Q: What surface of the target does the binder cover?

A: The target is a ferredoxin subunit from Actinomycetes. The binder, a nanobody, covers a patch near its N-terminus, where an acidic helix and loop lie beside a strand with both charged and hydrophobic side chains. All structures and binding changes here come from computation, not lab measurement.

Q: The target sequence is MRTKIADIADLDAADGKMRVRFDQYDILITRIDGAVHAIDNRCSHAGIPLHKGRVRKCVVTCPSHLAKFDVRDGSIVRGPVEGHPDNVEPQEVFPVDLEDGAIYADLPEKVSSRWT

The starting nanobody, numbered sequentially along its chain, is QVQLVESGGGSVQAGGSLRLSCAASGSTFRITRVGWFRQAPGKEREGVAALSTGSGTTYYANSVKGRFTVSLDNAKNTVYLQMNSLKPEDTALYYCAALSNGIYIKGLNGDYDYWGQGTQVTVSA

Predicted starting complex, target first:
């Protein structure tokens, strides 16, 4: 389902990193070198909000157990340094497109996160 | 850090108007949403109005739509709540709140990072 999730102006005001939360969705939106990406904001390891972590280049670091994910495709760059390391999975990706200054995401009816 | 100071509260008769101000200080911080909340005695705090600072998008509780207007003066780092056609049920302690690095696209409530201490609004019949 194609859904407007943000305005580009608000993402840029947030210095290219922003959380959007509504209904069952909790989304980390990033803009890096002009490219916009959207992934589930809930760290797959323990559900910690990823928007509170550092984004360096295209890698977000979960602030709790330091798992690292590529924001472009949700892939695991590094597993957590503590806790239950086998519970980490790639972050769900929401494909985005830009139209008239708005960011749209293709949102599934049911997200894959266990931490809803 | 950001400090928020509300002003403009007071007493007014029903049908009257007040303008609340929320002055923000803190020079390099990125605030992406400002919200107005209120709490009447014996009731839970509720969202009243919100504004996204980048897009200028505004949100209102159904109980205040058409009567209240939120606006931003970037030059003064001040957010206003213009309250018209006031009713006794608008009586409450009014707070402003600010959020960094996040925007909620539905609803008026959310986890805000910074809160003012409140300004009292009293509307008599």
């Amino acid at each position: 389902m194609r859904t407007k999730i943000a305005d580009i102006a608000d993402l840029d005001a947030a210095d290219g990193k922003m959380r959007v939360r509504f209904d069952q969705y909790d989304i980390l939106i990033t803009r890096i070198d002009g490219a916009v990406h959207a992934i589930d904001n809930r760290c797959s390891h323990a559900g910690i909000p990823l928007h509170k972590g550092r984004v360096r280049k295209c890698v977000v670091t979960c602030p709790s157990h330091l798992a690292k994910f590529d924001v472009r495709d949700g892939s695991i760059v590094r597993g957590p340094v503590e806790g239950h390391p086998d519970n980490v999975e790639p972050q769900e990706v929401f494909p985005v497109d830009l139209e008239d200054g708005a960011i749209y995401a293709d949102l599934p009816e049911k997200v894959s996160s266990r931490w809803t | 850090q950001v400090q928020l100071v509300e002003s403009g509260g007071g007493s007014v008769q029903a049908g009257g108007s007040l303008r609340l101000s929320c002055a923000a200080s803190g020079s390099t911080f990125r605030i992406t949403r400002v919200g107005w909340f209120r709490q009447a005695p014996g009731k839970e705090r509720e969202g009243v109005a919100a504004l996204s600072t980048g897009s200028g998008t505004t949100y209102y509780a159904n109980s205040v739509k058409g009567r209240f207007t939120v606006s931003l003066d970037n030059a003064k780092n001040t957010v206003y709540l213009q309250m018209n056609s006031l009713k006794p049920e608008d009586t409450a302690l009014y707070y402003c709140a600010a959020l960094s690095n996040g925007i909620y696209i539905k609803g008026l409530n959310g986890d805000y990072d910074y809160w003012g201490q409140g300004t009292q609004v009293t509307v008599s019949a």

Binder S55 in CDR2 rests against target D7 and hydrogen-bonds to D10, while Y104 in CDR3 grazes target R19 and R21. Is S55P+Y104D a gain or a loss?

A: Seemingly a loss, with no reliable docking predicted. Proline lacks the hydroxyl and backbone NH that suit an aspartate like D10, though Y104D could also be responsible.

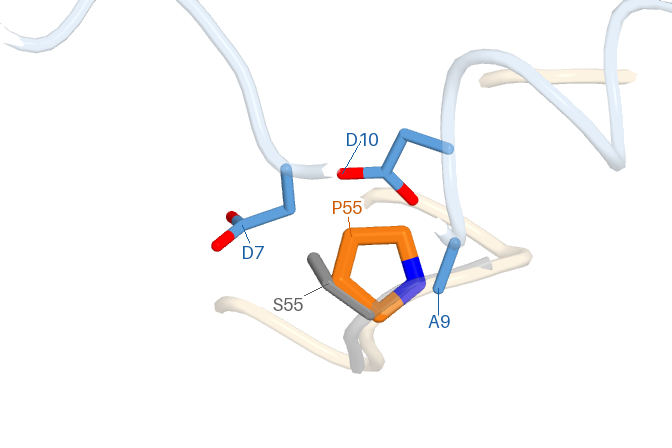
S55P laid onto the earlier pose near target D7, A9 and D10, with the old side chain gray, the new one orange and target residues blue. Throughout, dashed lines are the polar contacts of just the one model drawn; a bond that most other predictions lack is treated as absent in the text.

Q: Binder I103 shares a backbone hydrogen bond with target R19, and D111 brushes target R21, both from CDR3. What's the likely effect of I103P+D111P?

A: Likely a loss in predicted binding, and the placement becomes uncertain. Proline cannot donate a backbone hydrogen bond, so it probably pairs poorly with a strand.

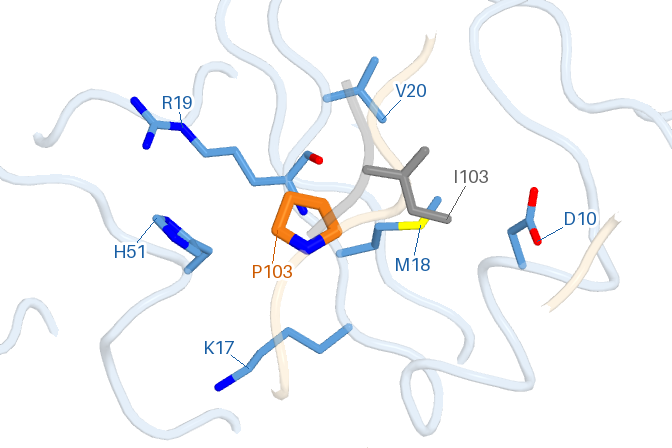
I103P on the earlier pose, near target M18, R19 and V20.

Q: Binder R30 in CDR1 leans on target D15, and G102 in CDR3 skims target M18 and R19. Does R30Y+G102I favour binding or disfavour it?

A: The prediction disfavours it and finds no dependable arrangement. Isoleucine may crowd the strand where glycine fits, but the changes aren't separated.

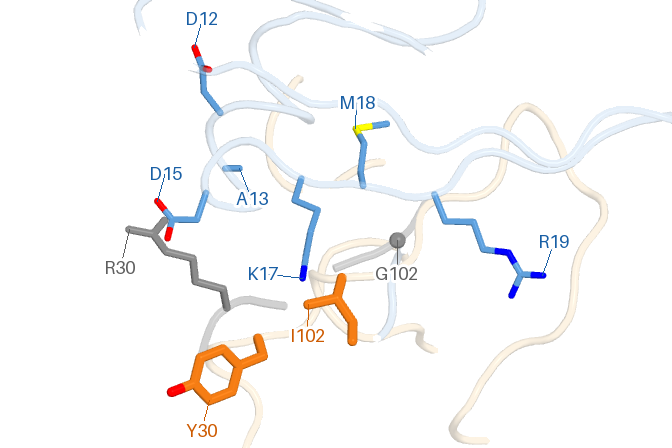
R30Y+G102I near target D15, M18 and R19.

Q: In which direction does R30L+S55R push binding, given binder R30's contact with target D15 and S55's with D7 and D10?

A: Downward, in the model, with no settled docking. Arginine complements the acids in charge but may be too long to replace serine, and leucine gives up the positive charge near D15.

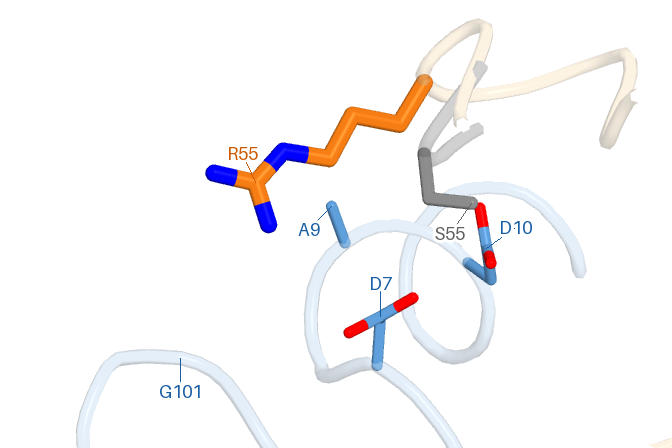
S55R near target D7, A9 and D10.

Q: In CDR3, binder N101 lightly touches target A14, K17, M18, R19 and H51, and D111 grazes R21. Is N101G+D111N predicted to make this a weaker binder?

A: No, predicted binding is about unchanged. Neither new residue holds a steady contact, and the old ones probably contribute little at this stage. The starting design remains the running best.

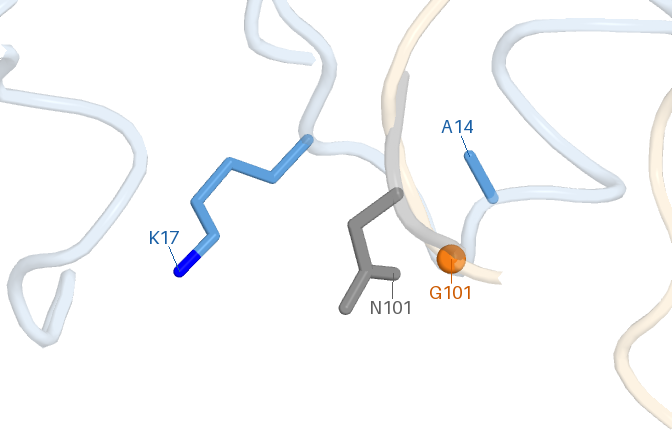
N101G near target A14 and K17.

Q: Neither F29 in CDR1 nor N109 in CDR3 touches the target steadily. Is F29S+N109I a gain or a loss?

A: Seemingly a gain, by the prediction. S29 just reaches target A13 and I109 has no steady partner, so contacts don't explain it. Both changes enter the running best.

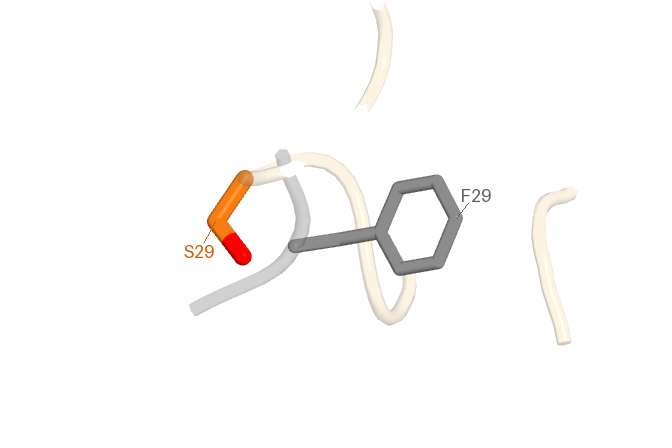
F29S, with no target residue close enough to draw.

Q: Binder T32 in CDR1 sits against target A14, and S52 in CDR2 brushes D10. What's the likely effect of T32N+S52T?

A: Likely a drop in predicted binding, without a trustworthy placement. Threonine's methyl group may suit the helix's alanine better than an amide does, though S52T could contribute.

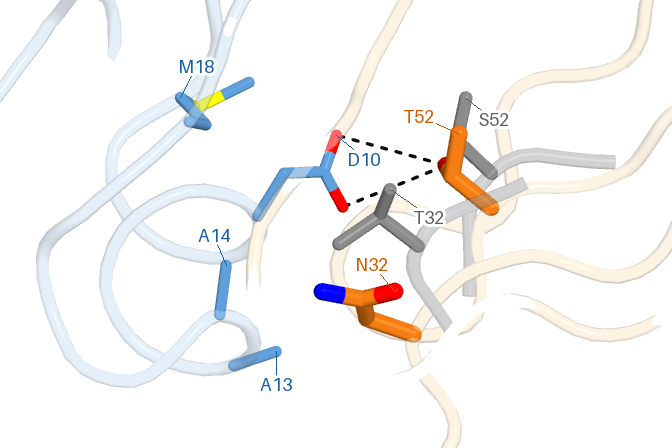
T32N+S52T near target D10, A13 and A14.

Q: Binder R30 now forms a salt bridge with target D15, and S52 still skims D10. Does R30Y+S52N favour binding or disfavour it?

A: It favours it greatly in the prediction, and becomes the running best. Y30 lies against target A14 and D15, N52 grazes D10, and binder I103 gains packing against target A6 and V20. R30Y also appears in an earlier losing mutant, so its value may depend on its companions.

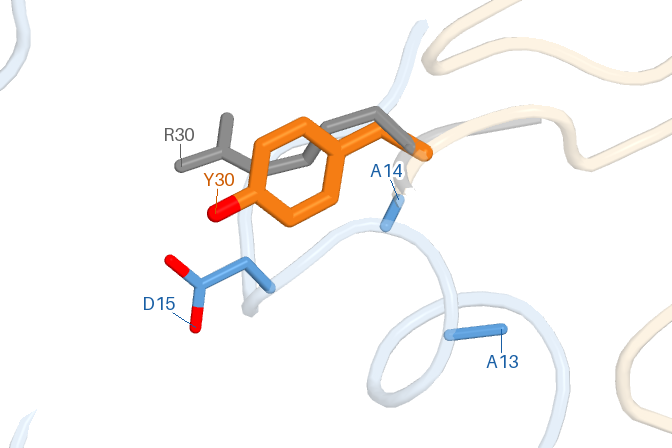
R30Y beside target A13, A14 and D15.

Q: Binder Y30 covers target A14 and D15, while K106 in CDR3 rests on F22 and forms a salt bridge with D23. Which way does Y30R+K106P push binding?

A: Sharply downward, as modelled, with no reliable docking. Giving up both the ring's packing and the lysine's charge pair may be too much for this design.

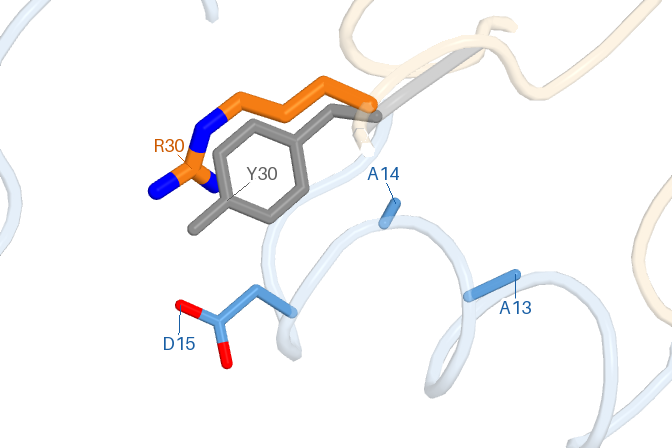
Y30R on the earlier pose, beside target A13, A14 and D15.

Q: Binder Y30 still covers target A14 and D15, and R33 in CDR1 has no steady contact. Does Y30R+R33Q weaken predicted binding?

A: No, it is predicted to strengthen it, and this becomes the running best. R30 regains its salt bridge with target D15. Binder N52 hydrogen-bonds to target D10 as G54 lets go, and I105 pairs its backbone with target R21. Q33 makes no steady contact, so any help from it is presumably indirect.

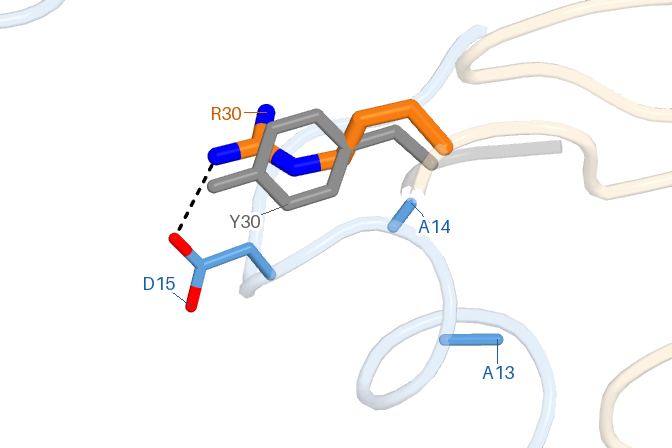
Y30R beside target A13, A14 and D15.

Q: Binder N101 now hydrogen-bonds to the backbone of target A14, K17 and R19. I105 in CDR3 nestles against I5, V20 and F22 and pairs with R21. Is N101D+I105V a gain or a loss?

A: Seemingly a loss. The modelled binder shifts: D101 loses steady contact, V105 only grazes target V20 and R21, and R30 leaves D15, despite new hydrogen bonds elsewhere. Aspartate's side chain cannot donate to backbone carbonyls, and valine may be too short for the hydrophobic patch.

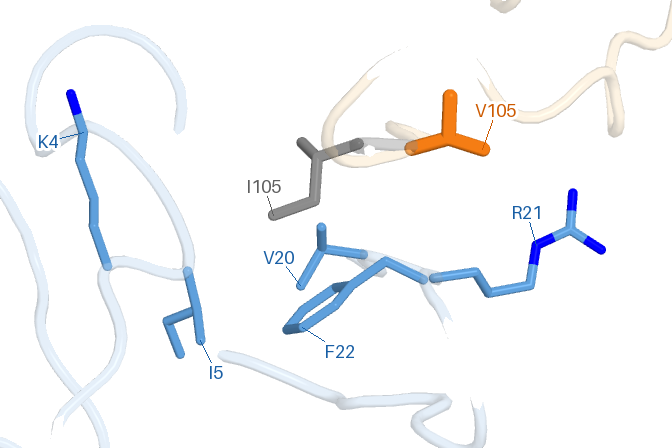
I105V near target I5, V20, R21 and F22.

Q: Binder I103 contacts target A6, D10, M18 and V20 and pairs with the backbone of R19 and R21. D111 has a salt bridge with R21. What's the likely effect of I103Y+D111F?

A: Likely a large loss in predicted binding, with the placement unresolved. Tyrosine may be too bulky between helix and strand, and phenylalanine cannot keep the salt bridge.

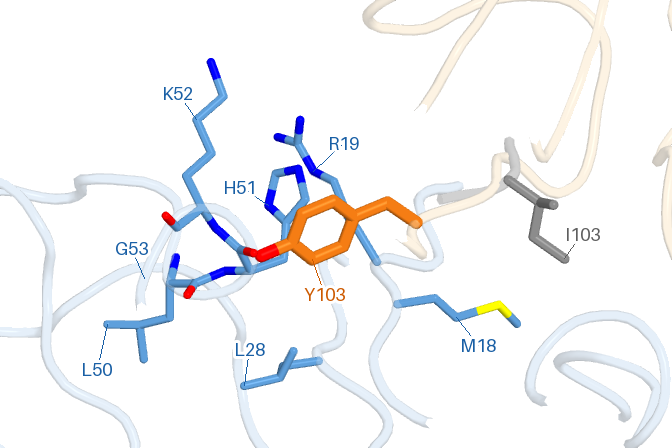
I103Y on the earlier pose, near target M18, R19 and H51.

Q: Binder T32 rests on target A13 and A14, and I105 on I5, V20 and F22. Does T32P+I105F favour binding or disfavour it?

A: The model strongly disfavours it, and the binder moves. P32 has no steady contact, F105 lies against target R21 instead, and R30 and N101 lose their links to D15 and A14 respectively. The rigid ring may fit the patch poorly, or proline may distort CDR1.

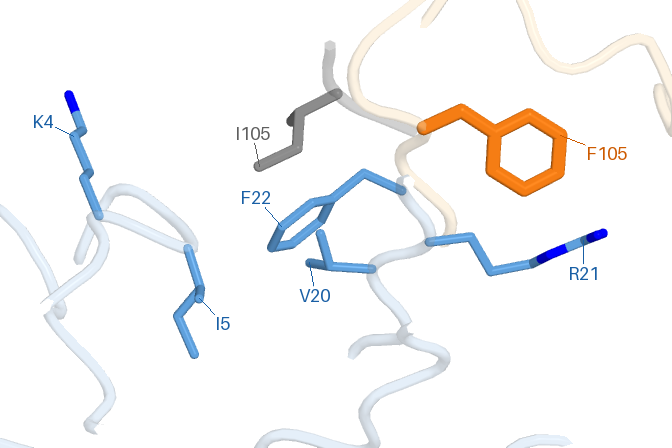
I105F near target I5, V20, R21 and F22.

Q: Binder I103 and I105 both touch target V20 and pair with its strand. Which way does I103L+I105V push binding?

A: Far downward, in the prediction, with no dependable docking. Both stay hydrophobic, which suggests that shape and reach matter too.

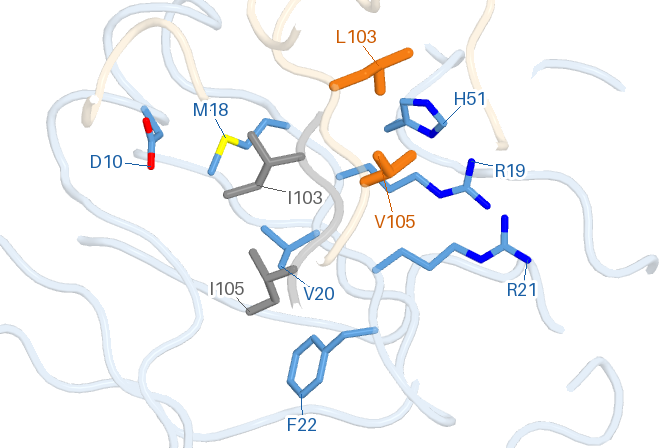
I103L+I105V on the earlier pose, along target M18 to F22.

Q: Binder I105 sits against target I5, V20 and F22, and K106 now touches F22 without its salt bridge. Does I105M+K106P weaken predicted binding?

A: No, binding is predicted to be stronger, and both changes are kept. M105 preserves that packing and the backbone bond to target R21, while P106 has no steady contact. G54 regains target D10, although I103 loses A6 and V20 and D111 loses its salt bridge. Flexible methionine may fit the patch while proline steadies the loop. K106P also appears in an earlier large loss, so context probably matters.

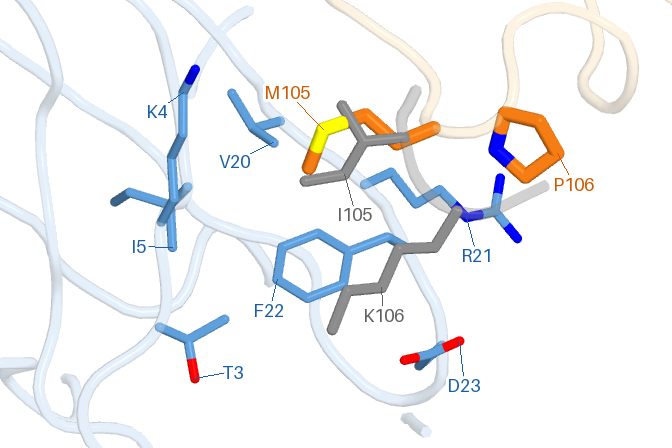
I105M+K106P near target I5, V20, F22 and D23.

Q: Which design is best overall?

A: The one carrying F29S+R33Q+S52N+I105M+K106P+N109I, predicted to bind far better than the start, with a confidently modelled interface.

Its sequence is QVQLVESGGGSVQAGGSLRLSCAASGSTSRITQVGWFRQAPGKEREGVAALNTGSGTTYYANSVKGRFTVSLDNAKNTVYLQMNSLKPEDTALYYCAALSNGIYMPGLIGDYDYWGQGTQVTVSA

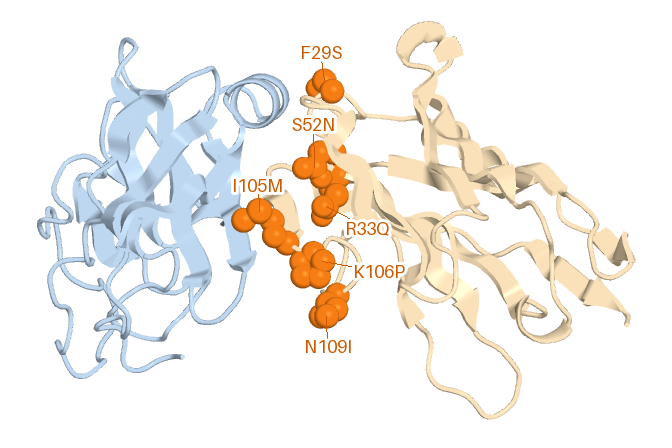
The final complex, with the target pale blue, the binder pale orange and side chains that differ from the start as orange spheres.

Q: What does this target want from a binder?

A: The predictions favour a CDR3 that pairs with the backbone of target R19 and R21 through binder N101, I103 and M105. They favour an amide at 101, isoleucine at 103, and methionine or isoleucine at 105 to reach target I5, V20 and F22. Binder Y104 adds packing against R21.

At target D10, they favour compact hydrogen-bond donors: binder N52, S55 and the G54 backbone. Binder T32 suits target A13 and A14, while arginine or, in some backgrounds, tyrosine at 30 covers D15.

Mutants predicted to bind worse carry proline at 32, 55 or 103, bulky residues at 55 or 102, leucine or tyrosine at 103, or valine or phenylalanine at 105. Every change comes paired with another, so these are patterns to avoid rather than isolated effects.